# Substitutions in a minibinder against a Maritimibacter CZB domain-containing protein

The target was a CZB domain-containing protein from Maritimibacter.

Target sequence: MSAIILAGQINAALDAHAKWKQRLNTAIERGHCDSSPSDIACDDKCAFGKWLHGDAMPQTVRDGVPYQVTKRLHAEFHKTAGQVATLVEAGDRVGARHVLTTEYAERSDKLSRALNKWRSELMMPA

Starting binder: NSSKKRRQQISIIMKDARLQILVKRFARLVKKGSKKAKKEAKRTLRHIKRYEKRMARLVNIENGLQ

The two are predicted to dock like this:
């Protein structure tokens, strides 16, 4: 898998990741989610998750630190997003906002930082 | 417990496919032993050390470290 294909997927992931933040903000303000908390918590239903878990991922990428760190952080991101969604559906707006600004924000920042570092590694000469 | 986390970090980094390629290149250059190969081995070793540090920074993101 070429560096261009990997970098393209990383750019798409960064863009989609930013949209998830606004999606959860909207859900808190509206008091309901467009998707179930269970689906939101899943790390293999979004486009990036399907790509990460897909059969086309070469072993050389799977054995890479950037891939492994990103995969774990992406799973943690979805777990905290699901926690926000659960609290929204339970009518606990205050709790949802607390998780959004604490655990979710931390996981979101970590995932963004890992994705940016992965892209940087792809741009470096051998 | 801190020792266990460090061993886990080392294990993750040591399995990195790009690091393995660099380490094998370094070993081949050392085995060659020519003047040119020794110079390239030194450059390869510096690359390994810098790459290892960058991978450690990635692993440390998970733990909240820089």
């Amino acid at each position: 898998m070429s560096a261009i294909i990997l970098a393209g997927q990383i750019n798409a992931a960064l863009d989609a990741h930013a949209k998830w933040k606004q999606r959860l903000n909207t859900a808190i303000e509206r008091g309901h989610c467009d998707s179930s908390p269970s689906d939101i918590a899943c790390d293999d239903k979004c486009a990036f998750g399907k790509w990460l878990h897909g059969d086309a991922m070469p072993q050389t990428v799977r054995d890479g630190v950037p891939y492994q760190v990103t995969k774990r952080l992406h799973a943690e991101f979805h777990k905290t997003a699901g926690q926000v969604a659960t609290l929204v559906e339970a009518g606990d707006r205050v709790g949802a906002r607390h998780v959004l600004t604490t655990e979710y924000a931390e996981r979101s920042d970590k995932l963004s930082r890992a994705l940016n570092k992965w892209r940087s590694e792809l741009m470096m000469p051998a | 417990n801190s020792s266990k986390k460090r061993r886990q970090q080392i294990s993750i980094i040591m399995k990195d496919a790009r690091l393995q390629i660099l380490v094998k290149r370094f070993a081949r250059l050392v085995k060659k032993g020519s003047k040119k190969a020794k110079k390239e081995a030194k450059r390869t070793l510096r690359h390994i050390k810098r790459y290892e540090k960058r991978m450690a920074r990635l692993v440390n993101i998970e733990n909240g470290l820089q």

All structures and binding changes described here were computed by a model rather than measured.

## 1. Lys15Arg, Arg54Asn, Glu62Arg, Gln66Asp

The takeaway for these four substitutions was that predicted binding deteriorated sharply. In the starting design, the binder's third helix formed salt bridges from Arg54 to target Glu121 and from Glu62 to target Arg72. The mutant could not be placed reliably, perhaps partly because Arg62 would repel target Arg72. The starting design remained the running best.

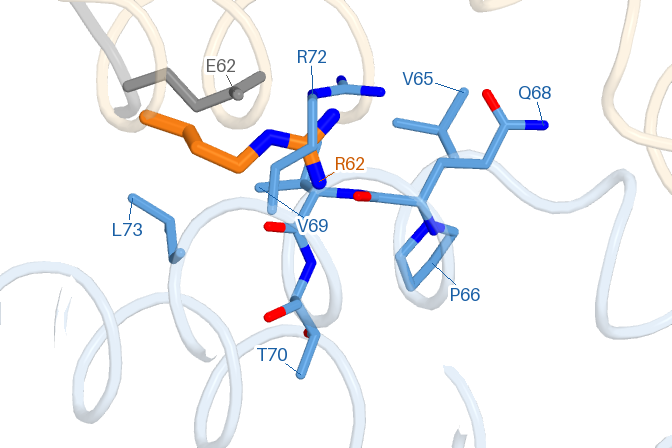
Glu62Arg near target Val69, Arg72 and Leu73, with the old side chain gray, the new one orange and target residues blue. The close-ups each come from a single predicted structure, whose polar contacts are dashed; a bond that most other predictions lack is treated as absent in the text.

## 2. His47Ile, Leu58Met, Glu62Ser

Scored against the target, this mutant showed a large loss in predicted affinity. Binder Leu58 had nestled among target Val65, Pro66, Val69, Ala114 and Lys117, a largely nonpolar patch. No dependable complex emerged. Flexible methionine may have fitted less snugly, and serine could not keep the salt bridge to target Arg72.

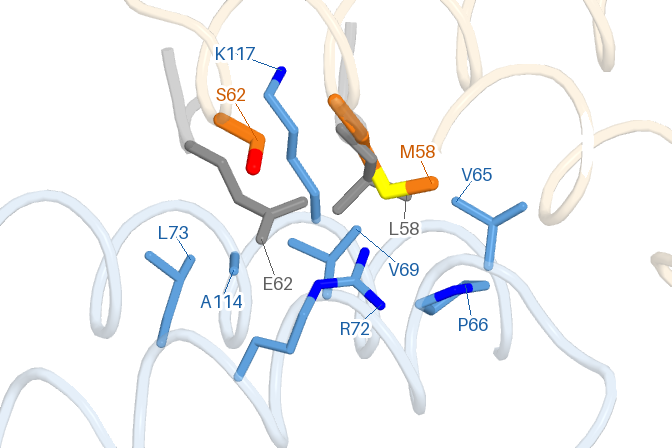
Leu58Met and Glu62Ser with target Val65, Val69, Arg72 and Ala114.

## 3. Lys15Tyr, Val59His, Glu62Tyr

According to the prediction, this mutant bound far worse than the running best. Binder Lys15 and Val59 had only grazed the target, whereas Glu62 lay against target Val69 and Leu73 while pairing with Arg72. The new arrangement was uncertain, but losing that charge pair was a plausible cost.

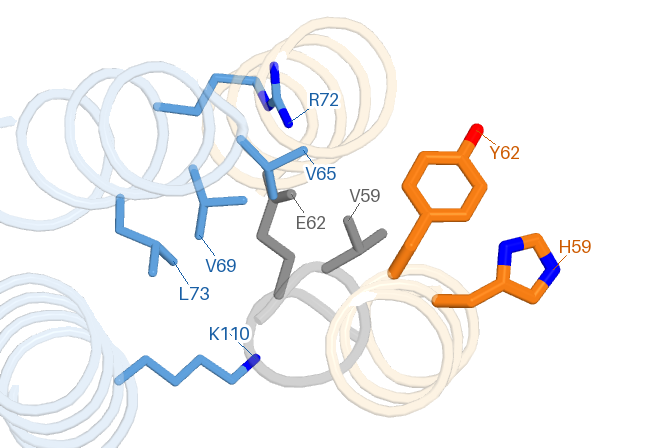
Glu62Tyr and Val59His with target Val65, Val69, Arg72 and Leu73.

## 4. Lys15Phe, Gln66Leu

Per the model, binding after these two substitutions moved steeply downward. Binder Lys15 had merely brushed target Asp63, and binder Gln66 had no lasting partner, yet the more hydrophobic mutant found no convincing position. The contacts did not explain this result.

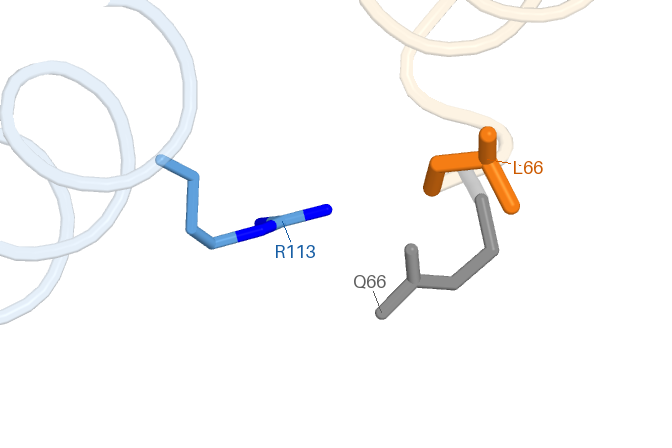
Gln66Leu with target Arg113.

## 5. Ala17Asn, Met55Phe

With this pair installed, the binder was predicted to be greatly inferior. Binder Ala17 had rested on target Thr60, and binder Met55 on target Val65, Pro66 and Glu121. Either bulkier replacement might have crowded the interface, though there was no trustworthy structure to check.

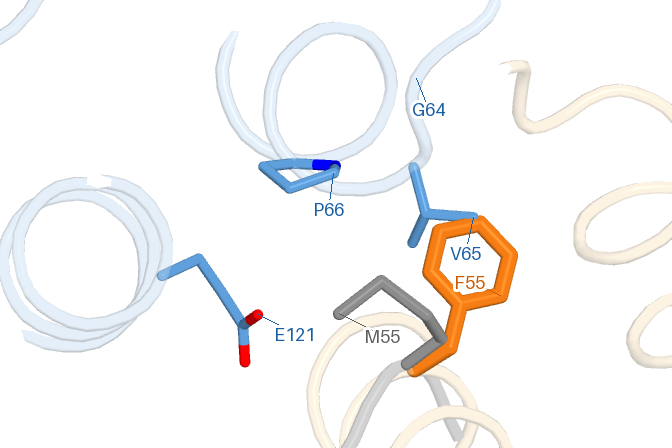
Met55Phe with target Gly64, Val65, Pro66 and Glu121.

## 6. Arg18Phe, Met55Leu, Leu58Phe, Glu62Tyr

For this mutant, the modelled interface bound much more weakly. Binder Met55, Leu58 and Glu62 had formed a stripe along one helix face, covering target Val65, Pro66, Val69 and Leu73. Reshaping the stripe while removing its negative charge probably contributed to the mutant's uncertain placement.

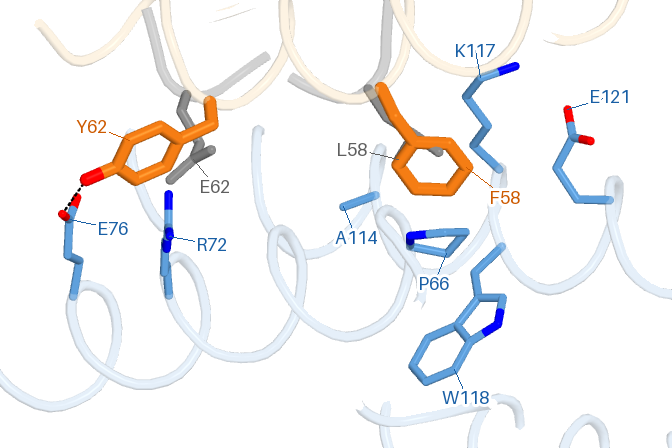
Leu58Phe and Glu62Tyr with target Pro66, Arg72, Ala114 and Lys117.

## 7. Ile12Val, Ile61Tyr, Glu62Arg

The verdict on these three substitutions was a severe drop in predicted binding. Binder Ile12 had been peripheral, but Ile61 had leaned on target Lys110, Arg113, Ala114 and Lys117. Lysine and arginine have hydrocarbon stems that can suit an aliphatic neighbor. No clear binding mode survived, possibly because of tyrosine's bulk or the charge reversal at binder position 62.

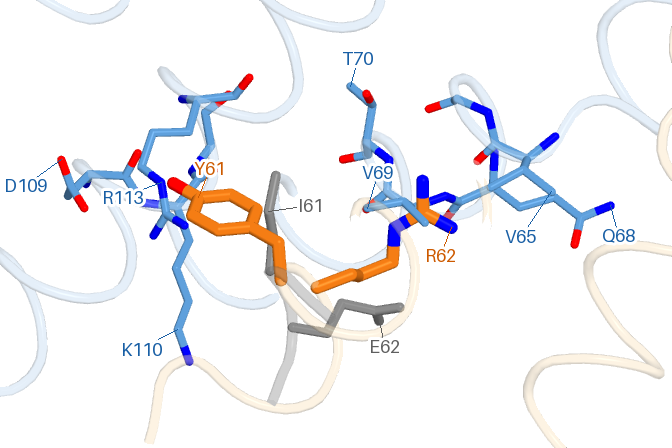
Ile61Tyr and Glu62Arg with target Val69, Lys110 and Arg113.

## 8. His47Thr, Leu58Asn, Leu65Pro, Gln66Ala

Assessed against the target, this mutant suffered a large loss in computed affinity. Of the four binder residues, only Leu58 had made substantial contact. The complex became uncertain, plausibly because asparagine's polar amide would find little to replace water beside target Val65, Pro66 and Val69.

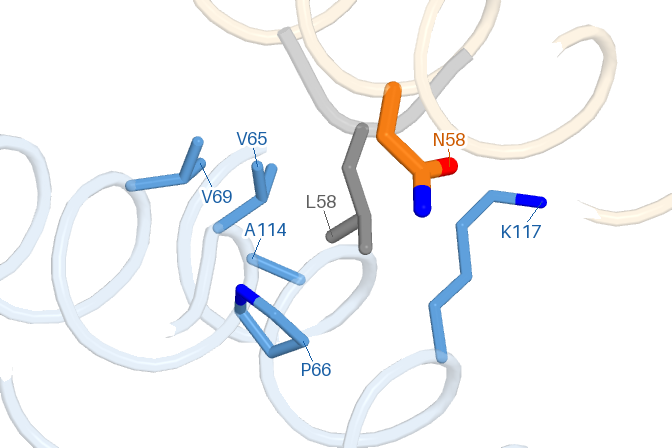
Leu58Asn with target Val65, Pro66, Val69, Ala114 and Lys117.

## 9. Arg18Thr, Gly64Asp, Leu65Asp

The prediction had this mutant binding better than the running best. In the binder's tail, Gly64 had only skimmed target Lys110, whereas Asp64 made a backbone hydrogen bond to it. Binder Thr18 gave up arginine's faint contact with target Glu121. Binder Leu65 had lacked a steady partner, and Asp65 sat near target Glu106, a potentially repulsive pairing.

An acidic tail may have suited target Lys110 and Arg113 enough to offset this, but no substitution was tested alone. All three were carried forward in the new running best.

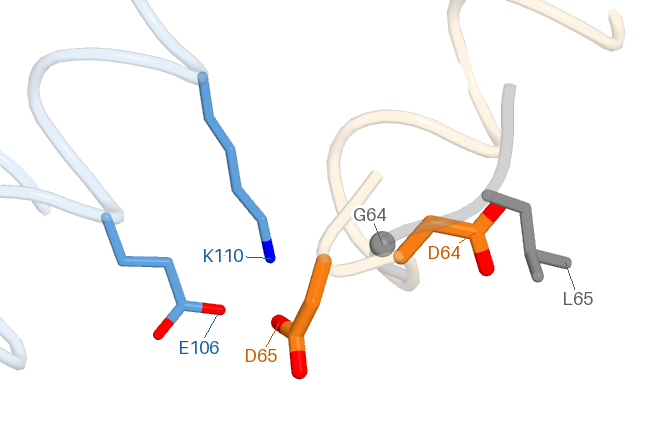
Leu65Asp and Gly64Asp with target Glu106 and Lys110.

## 10. Asp16Gly, Leu58Ala, Gln66Ala

Relative to the running best, modelled binding after these substitutions fell a long way. Binder Asp16 had touched target Val65 and hydrogen-bonded to its backbone, while binder Leu58 covered target Val65, Pro66, Ala114 and Lys117. Trimming both side chains likely removed important support, and the mutant had no well-defined placement.

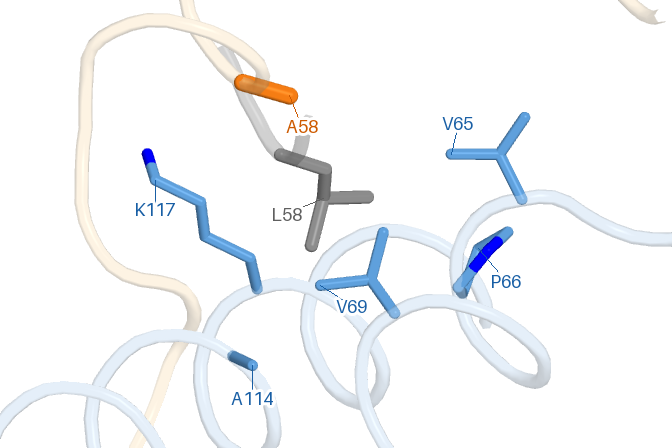
Leu58Ala with target Val65, Pro66, Val69, Ala114 and Lys117.

## 11. Tyr51Asn, Arg54Phe, Met55Ile, Ile61Val

Carrying these four substitutions, the design was expected to be a much poorer binder. Binder Arg54 and Met55, and marginally Tyr51, had all met target Glu121. The mutant, which could not be positioned with confidence, offered no positive charge at those sites. That may have hurt, as may shortening binder Ile61 beside target Lys110 and Arg113.

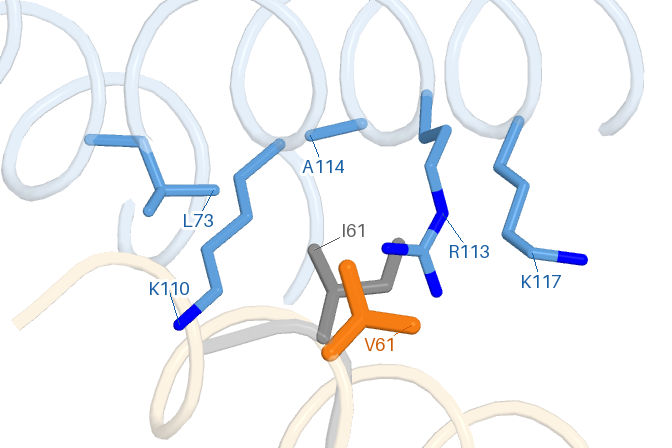
Ile61Val with target Lys110, Arg113, Ala114 and Lys117.

## 12. Val59Ile, Glu62Arg

For this pair, the predicted interface was far weaker and its geometry unresolved. Val59Ile was a conservative substitution at a site only lightly touching target Val65 and Val69. Suspicion therefore fell mainly on Glu62Arg, which replaced the salt-bridge partner of target Arg72 with a like charge.

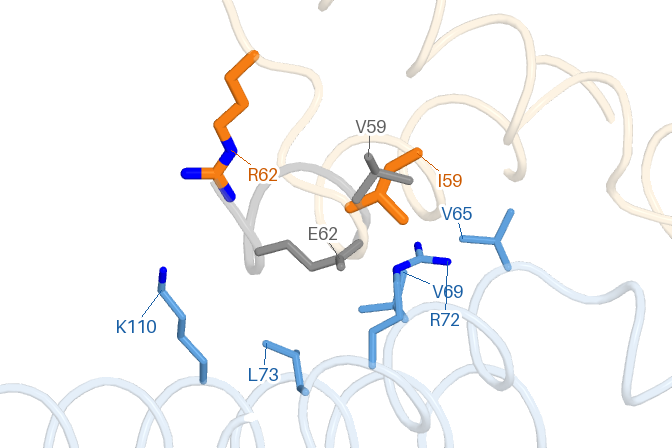
Glu62Arg and Val59Ile with target Val65, Val69, Arg72 and Leu73.

## 13. Arg54Asp, Asp65His

The upshot of these two substitutions was that computed binding deteriorated greatly. Binder Arg54 had lain against target Met124 and paired with Glu121, which aspartate would tend to repel. Any relief from removing binder Asp65's charge near target Glu106 was apparently insufficient, and no reliable complex was found.

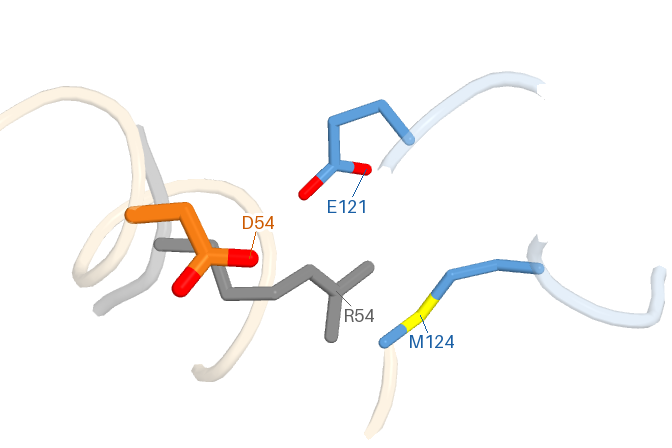
Arg54Asp with target Glu121 and Met124.

## 14. Val59Phe, Glu62His, Asn63Trp

Scored against the target, this mutant lost heavily in predicted affinity. Binder Val59 and Asn63 had made only glancing contacts, and where their large aromatic replacements would sit was unclear. Histidine, mostly uncharged at neutral pH, was probably a poor substitute for binder Glu62 opposite target Arg72.

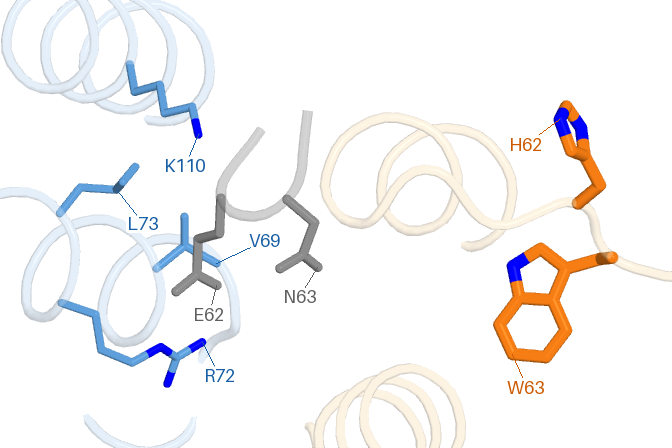
Glu62His and Asn63Trp with target Val69, Arg72, Leu73 and Lys110.

## 15. Tyr51Arg, Arg54Asn

According to the model, this mutant bound better than the running best. Binder Tyr51 had scarcely reached target Glu121, but Arg51 took over the salt bridge formerly made by Arg54. Binder Asn54 left target Met124, hydrogen-bonded to target Lys117 and Glu121, and rested against Lys117.

Elsewhere, binder Arg50 picked up target Met124, binder Ala17 gained packing and a backbone-to-backbone hydrogen bond with target Asp63, and binder Ile61 lost its packing against target Lys117. Arg54Asn had also appeared in mutant 1, so its effect may have depended on having Arg51 or keeping Glu62. Both substitutions joined the running best.

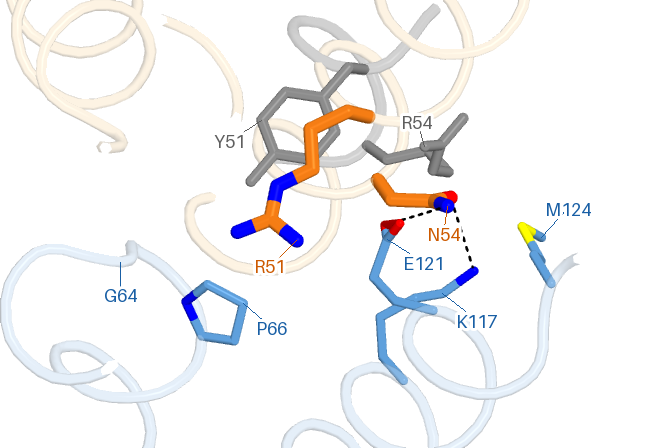
Arg54Asn and Tyr51Arg with target Pro66, Lys117, Glu121 and Met124.

## 16. Ile12Leu, Glu52Leu, Met55Ala, Arg57Glu

Per the model, binding after these four substitutions moved upward from the running best. Binder Arg57 had pressed a like charge against target Lys117, whereas Glu57 kept the packing and formed a salt bridge. Binder Ala55 retained methionine's contact with target Val65 but gave up Pro66 and Glu121. Binder Leu12 stayed peripheral, and position 52 had no steady contact before or after.

Meanwhile, binder Leu58 gained packing against target Val65 and Val69, and binder Ile61 lost it against target Ala114. The charge reversal was an appealing explanation, though the smaller Ala55 might also have helped the helix settle. All four were kept.

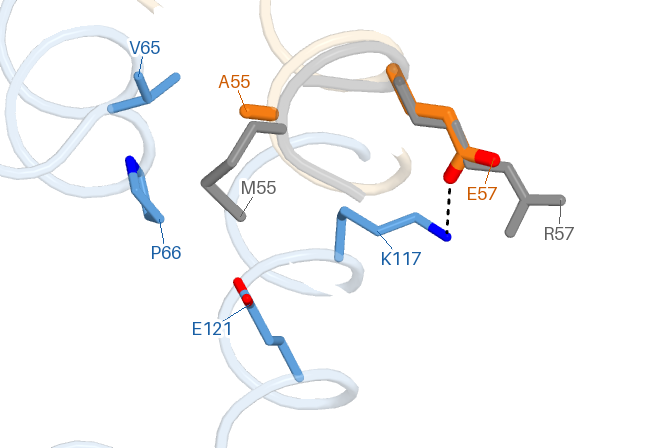
Met55Ala and Arg57Glu with target Val65, Pro66, Lys117 and Glu121.

## The overall best design

Mutant 16, which included the substitutions of mutants 9 and 15, was best overall. It was predicted to bind far better than the starting design, through a confidently modelled interface.

Final binder: NSSKKRRQQISLIMKDATLQILVKRFARLVKKGSKKAKKEAKRTLRHIKRRLKNAAELVNIENDDQ

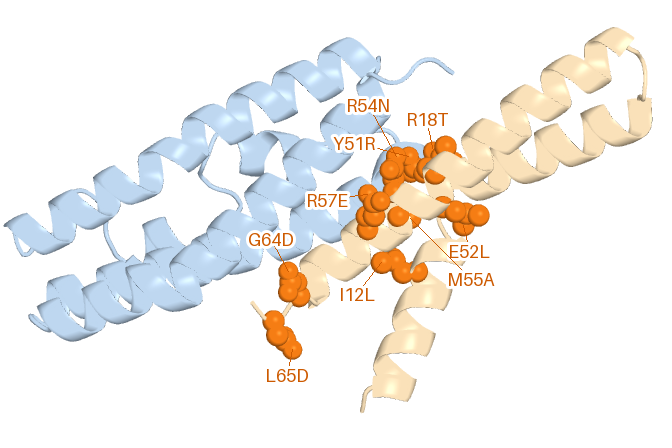
The whole final complex, with the target pale blue, the binder pale orange and side chains that differ from the start as orange spheres.

## What this target wanted from a binder

The predictions favored an aliphatic center on the binder's third helix: Leu58 against target Val65, Pro66, Val69, Ala114 and Lys117, and Ile61 against target Lys110 and Arg113. Alanine sufficed at binder position 55.

Around that center, they favored complementary charges: binder Arg51 with target Glu121, Glu57 with target Lys117, Glu62 with target Arg72 and, in the final complex, Asp64 with target Arg113. Neutral, polar Asn54 fitted against target Lys117 and Glu121. Hydrogen bonds to the target's backbone completed the interface, from binder Asp16 to Val65, Ala17 to Asp63 and Arg50 to Pro125.

The predictions disfavored every mutant that replaced binder Leu58, Ile61 or Glu62, along with those carrying aspartate or phenylalanine at position 54, or phenylalanine, leucine or isoleucine at 55. Because substitutions always came in groups, these preferences for individual positions remained inferences.